# Nanobody mutations against a phage gp6-like head-tail connector protein

The target was the phage gp6-like head-tail connector protein from unclassified Muribaculaceae.

Target sequence: MTDLERLRQQCRIDFEDPATDSLLLSLQRQGEAFVLSRVNRTREELVEIGGGEWPEDLRLAVLVFVADHYANPEGRERPNLTLEYLVRPYQRLTV

Starting nanobody, numbered sequentially along the chain: QVQLQESGGGLVQAGGSLRLSCAASGNIFSLNIMGWYRQAPGKEREFVAAIALTGLTGYADSVKGRFTISRDNAKNTVYLQMNSLKPEDTAVYYCASNLNSYWGQGTQVTVSS

Computed backbone of the complex, before any changes:
């Protein structure tokens, strides 16, 4: 199953539309950027931790980000607690 | 509206296992992300596990390797298999949906030493 097919499935989208697909992929890139910023790690570090791909917790975090922002384009007034809890174990402490 | 009903809690000795269930009904779009949280006496409610509609899962560090979340989308039911239970797992366990927008009433899990 492709990333795009997974994104559609999670958002309960049962059609193919180039504009919608482009939005989903853009949200995926934004979700990945959010995760990288919160954990303060490189993509290579996350792939290493996950043994060849991002850890499943962080792949879930991206999927949650996409679905949440698809449903709420302007964003939530409150933090998404599930996202916070999913990224926290992977955060690098910096000085 | 969404209704969430937990079941399967109880008293178990350390090292034992329990399986929690959460039957969900209502707006199907509110059931895309399902999860479990828990709250011990005198503590804040904390995240345990979450599962996406696609089947991807995420866990709190304290339960990784011991707990398994799963879902049956045809039945709108989410499960939490809890193995190798410890006294510190004692809490009220809550089913949650749609990024903590809806909560069940909770089921008590007590792990004796």
């Amino acid at each position: 199953m492709t990333d795009l097919e997974r994104l559609r499935q999670q958002c309960r989208i049962d059609f193919e539309d180039p504009a919608t697909d482009s939005l989903l992929l853009s949200l995926q890139r934004q979700g990945e950027a959010f995760v990288l910023s919160r954990v303060n790690r490189t993509r290579e570090e996350l792939v290493e931790i996950g043994g060849g791909e991002w850890p499943e917790d962080l792949r879930l975090a991206v999927l949650v980000f996409v679905a949440d922002h698809y449903a709420n384009p302007e964003g939530r007034e409150r933090p998404n607690l599930t996202l916070e809890y999913l990224v926290r174990p992977y955060q690098r402490l910096t000085v | 509206q969404v209704q969430l009903q937990e079941s399967g809690g109880g008293l178990v000795q350390a090292g034992g296992s329990l399986r929690l269930s959460c039957a969900a009904s209502g707006n199907i779009f509110s059931l895309n992300i399902m999860g479990w949280y828990r709250q011990a006496p005198g503590k804040e409610r904390e995240f345990v596990a979450a599962i996406a509609l696609t089947g991807l899962t995420g866990y709190a560090d304290s339960v990784k390797g011991r707990f398994t979340i799963s879902r049956d989308n045809a039945k709108n039911t989410v499960y939490l298999q809890m193995n190798s239970l410890k006294p510190e797992d004692t809490a009220v366990y809550y089913c949650a949906s749609n990024l903590n927008s809806y909560w069940g009433q909770g089921t008590q899990v007590t792990v004796s030493s």

All structures and binding effects described here were computed, not measured.

## Trial 1: Ile28 to Thr

Mutating the binder's Ile28 to Thr, in CDR1, left computed binding about the same, and the starting design remained the template. Thr gave up the packing and backbone hydrogen bond that Ile had with target Arg12. The backbones of binder Phe29 and Leu31 bonded to that arginine instead, which may have compensated.

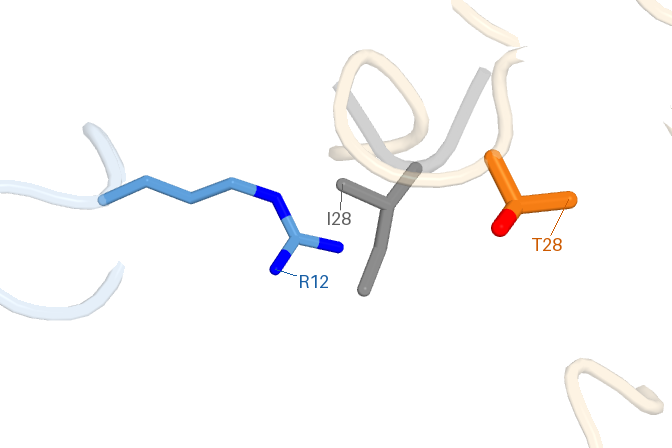
Ile28 to Thr beside target Arg12, with the old side chain gray, the new one orange and the target blue. Throughout, dashed lines are the polar contacts of just the one model drawn; the text goes by what most predictions agree on, which may be fewer bonds.

## Trial 2: Ala52 to Gly, Ser101 to Glu

With Ala52 to Gly in CDR2 and Ser101 to Glu in CDR3, computed binding went up, and both entered the template. Ala52 had grazed target Gln10, Leu60 and Leu63; Gly grazed only the first two. Binder Leu53 gained a backbone hydrogen bond to target Gln9, while binder Thr54 lost one to Gln10. Glu101 made no stable contact. CDR2 may have settled more comfortably, though neither mutation was tested alone.

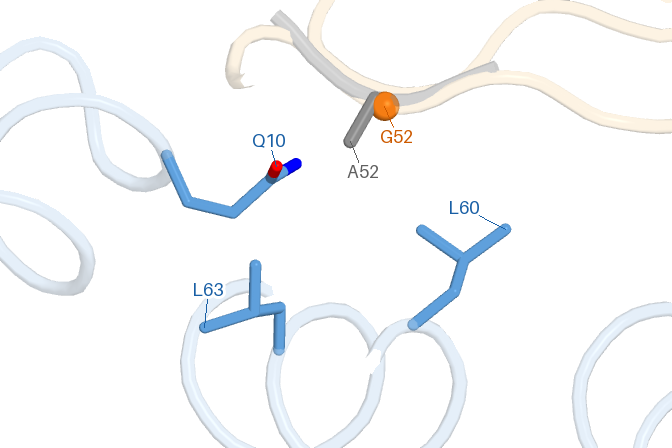
Ala52 to Gly with target Gln10, Leu60 and Leu63.

## Trial 3: Leu56 to Tyr

Leu56 to Tyr in CDR2 was expected to leave affinity essentially unchanged and was not kept. Tyr preserved the packing against target Glu56, Arg59, Leu60 and Leu63, and added hydrogen bonds to Arg6 and Arg59. Losing the bond from binder Leu53 to target Gln9 may have offset this.

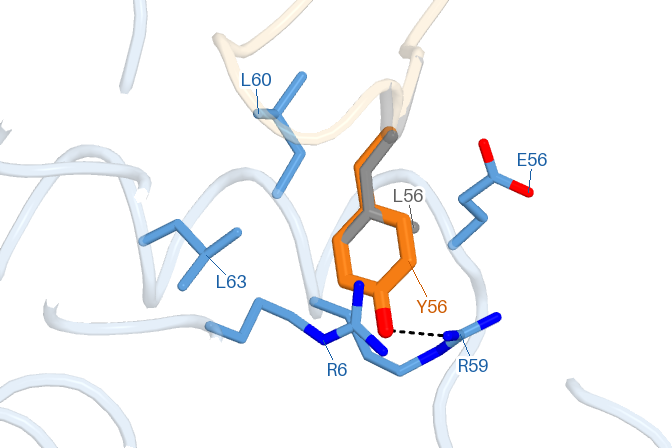
Leu56 to Tyr with target Arg6, Glu56, Arg59, Leu60 and Leu63.

## Trial 4: Gly58 to Leu

Computed binding went down sharply with Gly58 to Leu in CDR2. Gly had lain close to target Asp57, Leu60 and Leu86, probably leaving no room for a large side chain. The mutant could not be placed reliably on the target.

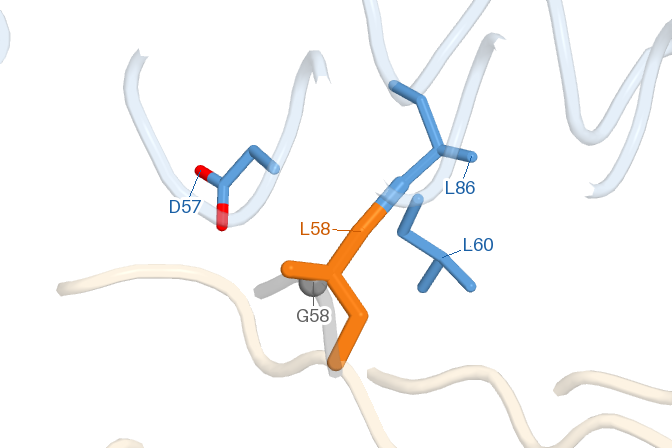
Gly58 to Leu with target Asp57, Leu60 and Leu86.

## Trial 5: Asn32 to Leu, Thr54 to Asp

Together, Asn32 to Leu in CDR1 and Thr54 to Asp in CDR2 were expected to reduce affinity greatly. Position 32 lost its backbone hydrogen bond to target Gln10. Asp54 formed a salt bridge with target Arg6 but lacked Thr's packing against Gln9 and Leu63. The new charge pair apparently could not repay these losses.

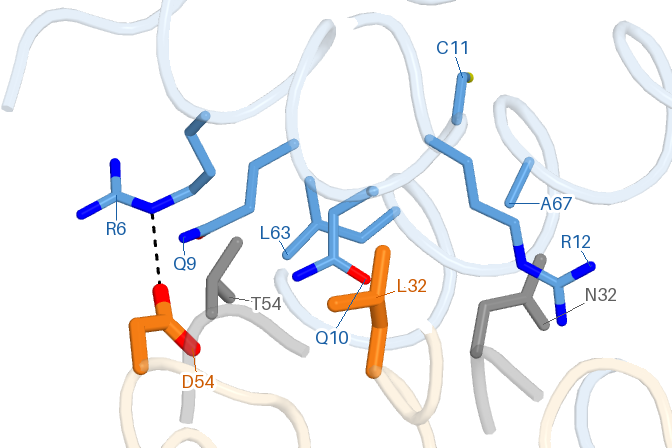
Thr54 to Asp and Asn32 to Leu with target Arg6, Gln9, Gln10 and Leu63.

## Trial 6: Phe29 to Asp, Thr57 to Lys, Gly58 to Lys

Phe29 to Asp, Thr57 to Lys and Gly58 to Lys sent computed binding far down, and no dependable complex emerged. In the template, Thr57 had hydrogen-bonded to target Glu56. Crowding at binder position 58 would fit trial 4, but any of the new charges could have contributed.

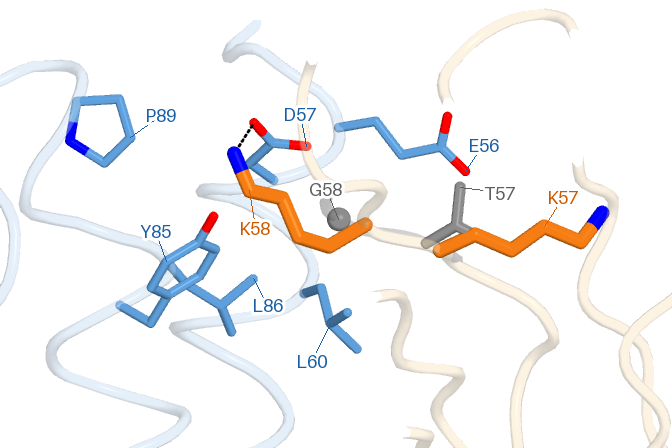
Gly58 to Lys and Thr57 to Lys with target Glu56, Asp57, Leu60 and Leu86.

## Trial 7: Ala50 to Ser, Thr54 to Asn

A large drop in computed binding followed Ala50 to Ser and Thr54 to Asn in CDR2. Ala50 had sat near target Leu60 and Thr82, and Thr54 against target Leu63. More polar side chains may suit those leucines poorly, but the modelled complex was too uncertain to tell.

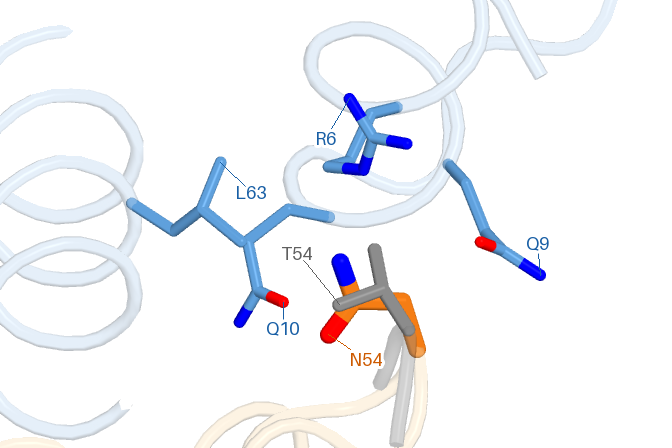
Thr54 to Asn with target Arg6, Gln9, Gln10 and Leu63.

## Trial 8: Ile33 to Leu

Ile33 to Leu in CDR1 made little difference to computed binding and was not retained. Both isomers packed against target Val64, and Leu also reached Thr82, suggesting that either hydrophobic shape fitted.

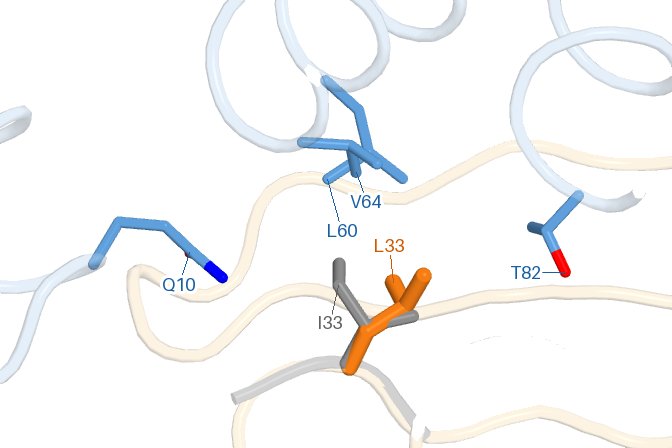
Ile33 to Leu with target Gln10, Leu60, Val64 and Thr82.

## Trial 9: Asn32 to Lys, Thr54 to Tyr, Leu99 to Tyr

The combination of Asn32 to Lys, Thr54 to Tyr and Leu99 to Tyr was expected to reduce affinity severely. It enlarged a contacting residue in every CDR, possibly crowding target Gln10, Leu63 and Val64. Without a trustworthy structure, the cause stayed unresolved.

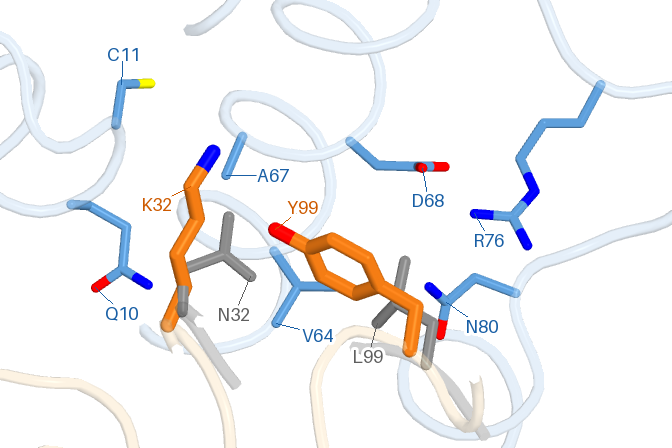
Leu99 to Tyr and Asn32 to Lys with target Gln10, Val64, Asp68 and Asn80.

## Trial 10: Tyr59 to His, Asn98 to Ser, Asn100 to Leu

Computed binding went down with Tyr59 to His in CDR2 plus Asn98 to Ser and Asn100 to Leu in CDR3. His59 kept the backbone hydrogen bond to target Asp57, and Ser98 added backbone bonds to target Asn80 and Thr82. Losses elsewhere may have outweighed these, including the packing of binder Tyr37 and Thr54 against target Tyr85 and Leu63, respectively.

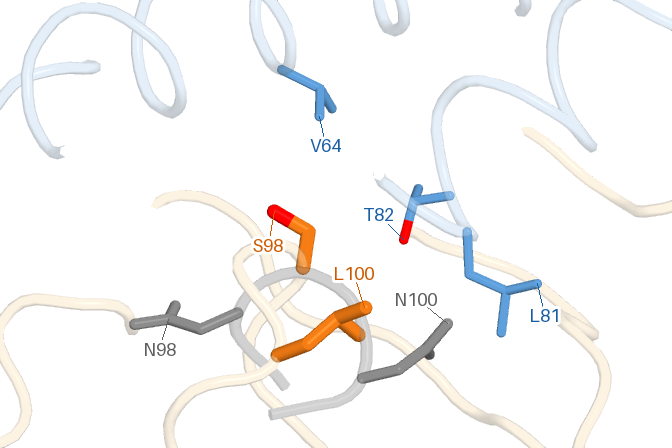
Asn100 to Leu and Asn98 to Ser with target Val64, Leu81 and Thr82.

## Trial 11: Leu99 to Ser

Leu99 to Ser in CDR3 was expected to enhance affinity, and it joined the template. Leu had rested against target Val64, Asp68 and Asn80, whereas Ser packed against Asn80 and hydrogen-bonded to it. A small hydroxyl side chain probably suited this largely polar patch better.

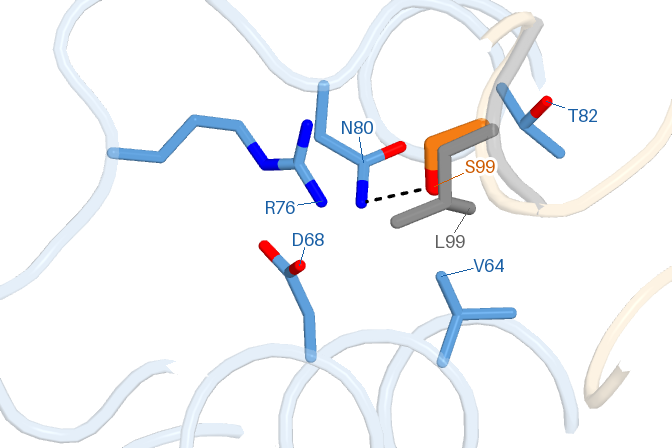
Leu99 to Ser with target Val64, Asp68 and Asn80.

## Trial 12: Gly52 to Leu

Gly52 to Leu in CDR2 drove computed binding steeply down. Leu packed against target Gln10, Leu60, Leu63 and Val64, while CDR1 rearranged its contacts with target Arg12. Despite the added packing, the bulk may have kept the loop from seating closely.

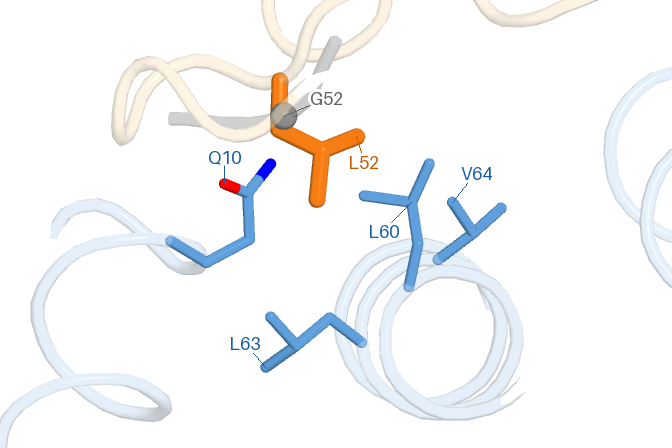
Gly52 to Leu with target Gln10, Leu60, Leu63 and Val64.

## Trial 13: Thr54 to Trp

Changing Thr54 to Trp was expected to reduce affinity substantially. Trp reached target Met1 and hydrogen-bonded to Gln9 but no longer packed against Leu63, and binder Leu53 lost its backbone bond to target Gln9. As with Asp, Asn and Tyr here, the replacement may have lacked Thr's compact, branched fit.

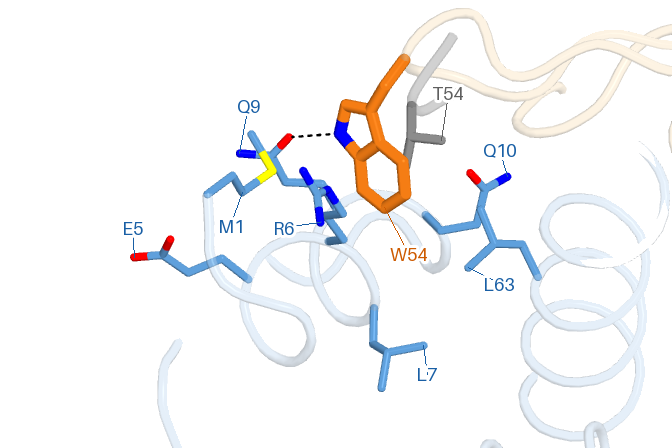
Thr54 to Trp with target Met1, Arg6, Gln9 and Leu63.

## Trial 14: Phe29 to Ser, Gly52 to Ala, Leu53 to Phe

After Phe29 to Ser, Gly52 to Ala and Leu53 to Phe, computed binding went down. Positions 29 and 53 lost backbone hydrogen bonds to target Arg12 and Gln9, respectively, and binder Thr54 stopped packing against target Arg6 and Leu63. Extra bulk may have displaced CDR2, although the three effects were not separated.

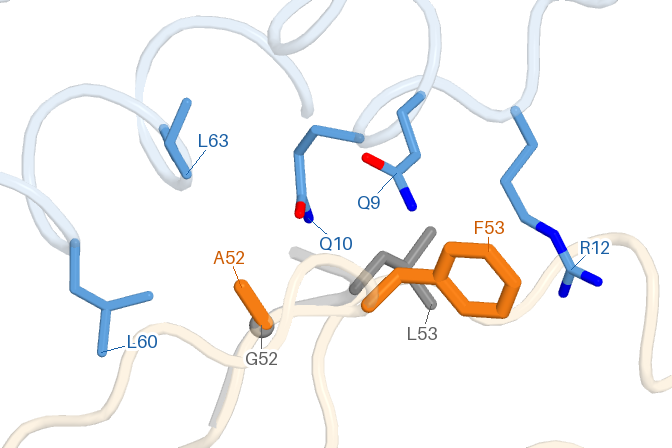
Leu53 to Phe and Gly52 to Ala with target Gln9, Gln10, Arg12 and Leu63.

## Trial 15: Leu56 to Gly, Thr57 to Val

Computed binding fell a long way with Leu56 to Gly and Thr57 to Val. Gly removed the packing against target Glu56, Arg59, Leu60 and Leu63. Val, lacking a hydroxyl, kept only the backbone hydrogen bond to target Glu56. Uncovering the two leucines was a plausible cost.

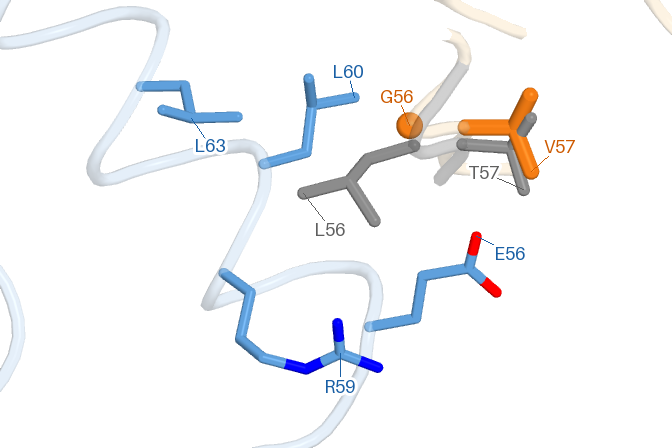
Leu56 to Gly and Thr57 to Val with target Glu56, Arg59, Leu60 and Leu63.

## Trial 16: Ile28 to Leu

With Ile28 to Leu, computed binding held roughly level, and the template stood. Leu28 and binder Asn32 both gained packing and hydrogen bonds with target Arg12, while binder Phe29 and Leu31 lost their backbone bonds to it. CDR1 seemed to have comparable ways of holding this arginine.

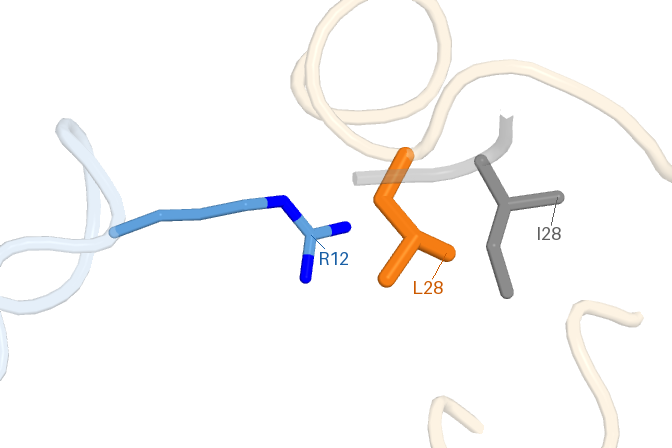
Ile28 to Leu with target Arg12.

## Trial 17: Ile28 to Leu, Leu56 to Tyr, Thr57 to Gly

Combining Ile28 to Leu, Leu56 to Tyr and Thr57 to Gly was expected to enhance affinity, and this design became the template. Leu28 again engaged target Arg12, and Tyr56 hydrogen-bonded to target Arg6 and Arg59, this time with the bond from binder Leu53 to target Gln9 intact. Gly57 retained just the backbone bond to target Glu56. The first two mutations had been neutral separately, so Gly's flexibility may have helped accommodate Tyr, but no trial isolated it.

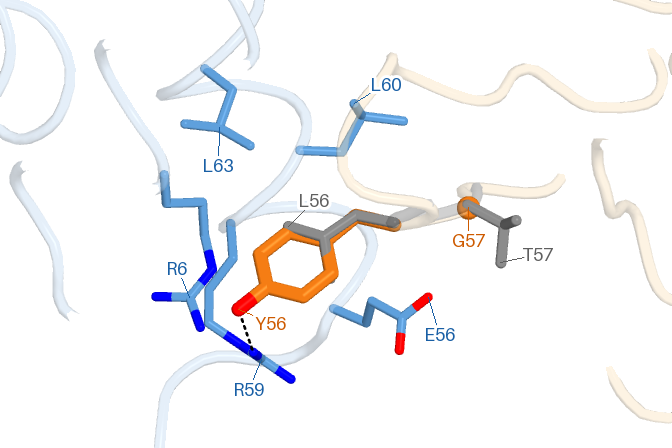
Leu56 to Tyr and Thr57 to Gly with target Arg6, Glu56, Arg59, Leu60 and Leu63.

## Trial 18: Ala50 to Val

Ala50 to Val brought computed binding down heavily and yielded no reliable complex. Ala had only skimmed target Leu60 and Thr82, so the space may have been too narrow for a branched side chain.

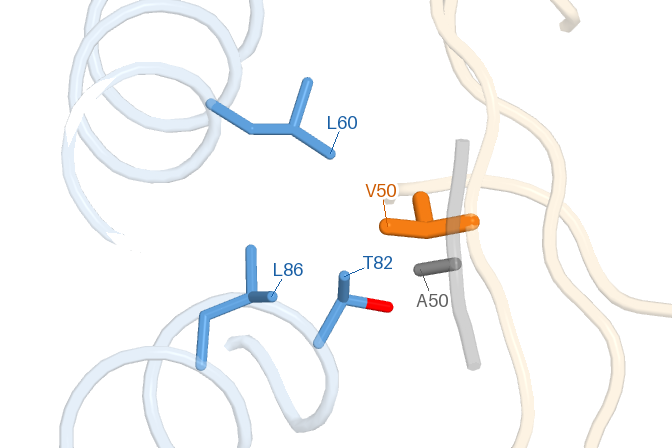
Ala50 to Val with target Leu60, Thr82 and Leu86.

## Final design

The best design came from trial 17, with computed binding far above the start. It carried Ile28 to Leu, Ala52 to Gly, Leu56 to Tyr, Thr57 to Gly, Leu99 to Ser and Ser101 to Glu.

Final sequence: QVQLQESGGGLVQAGGSLRLSCAASGNLFSLNIMGWYRQAPGKEREFVAAIGLTGYGGYADSVKGRFTISRDNAKNTVYLQMNSLKPEDTAVYYCASNSNEYWGQGTQVTVSS

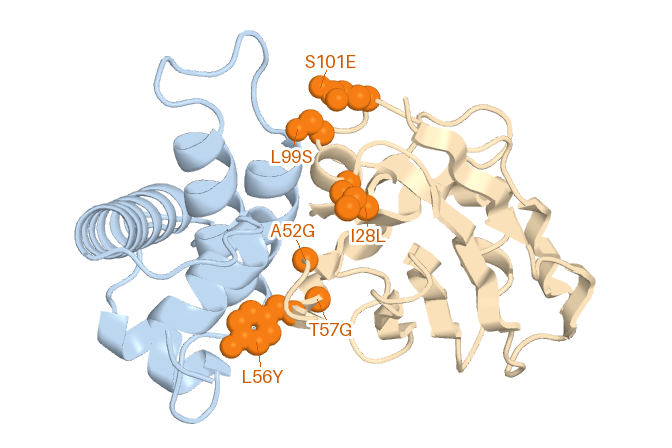
The final complex, with the target pale blue, the binder pale orange and the mutated side chains as orange spheres.

## What the predictions favored

The predictions favored a closely seated CDR2, its backbone hydrogen-bonded to target Gln9, Gln10, Glu56 and Asp57. On the binder, that meant Ala50, Gly52 and Gly58 where space appeared tight, compact Thr54, and Leu or Tyr at 56 to cover target Leu60 and Leu63. Tyr also reached target Arg6 and Arg59 with hydrogen bonds.

In CDR1, Asn32 held target Gln10 and Arg12, position 28 tolerated Ile, Leu or Thr, and Ile or Leu at 33 covered target Val64. CDR3 did better with small, polar Ser99. Framework Tyr37 and Phe47 lay against target Tyr85, and framework Lys64 formed a salt bridge with target Asp57.

The predictions argued against enlarging binder positions 50, 52 or 58 and against every tested replacement of Thr54. Combinations that replaced Asn32 or removed the side chain at 56 also fared poorly. New contacts alone did not reliably raise computed binding.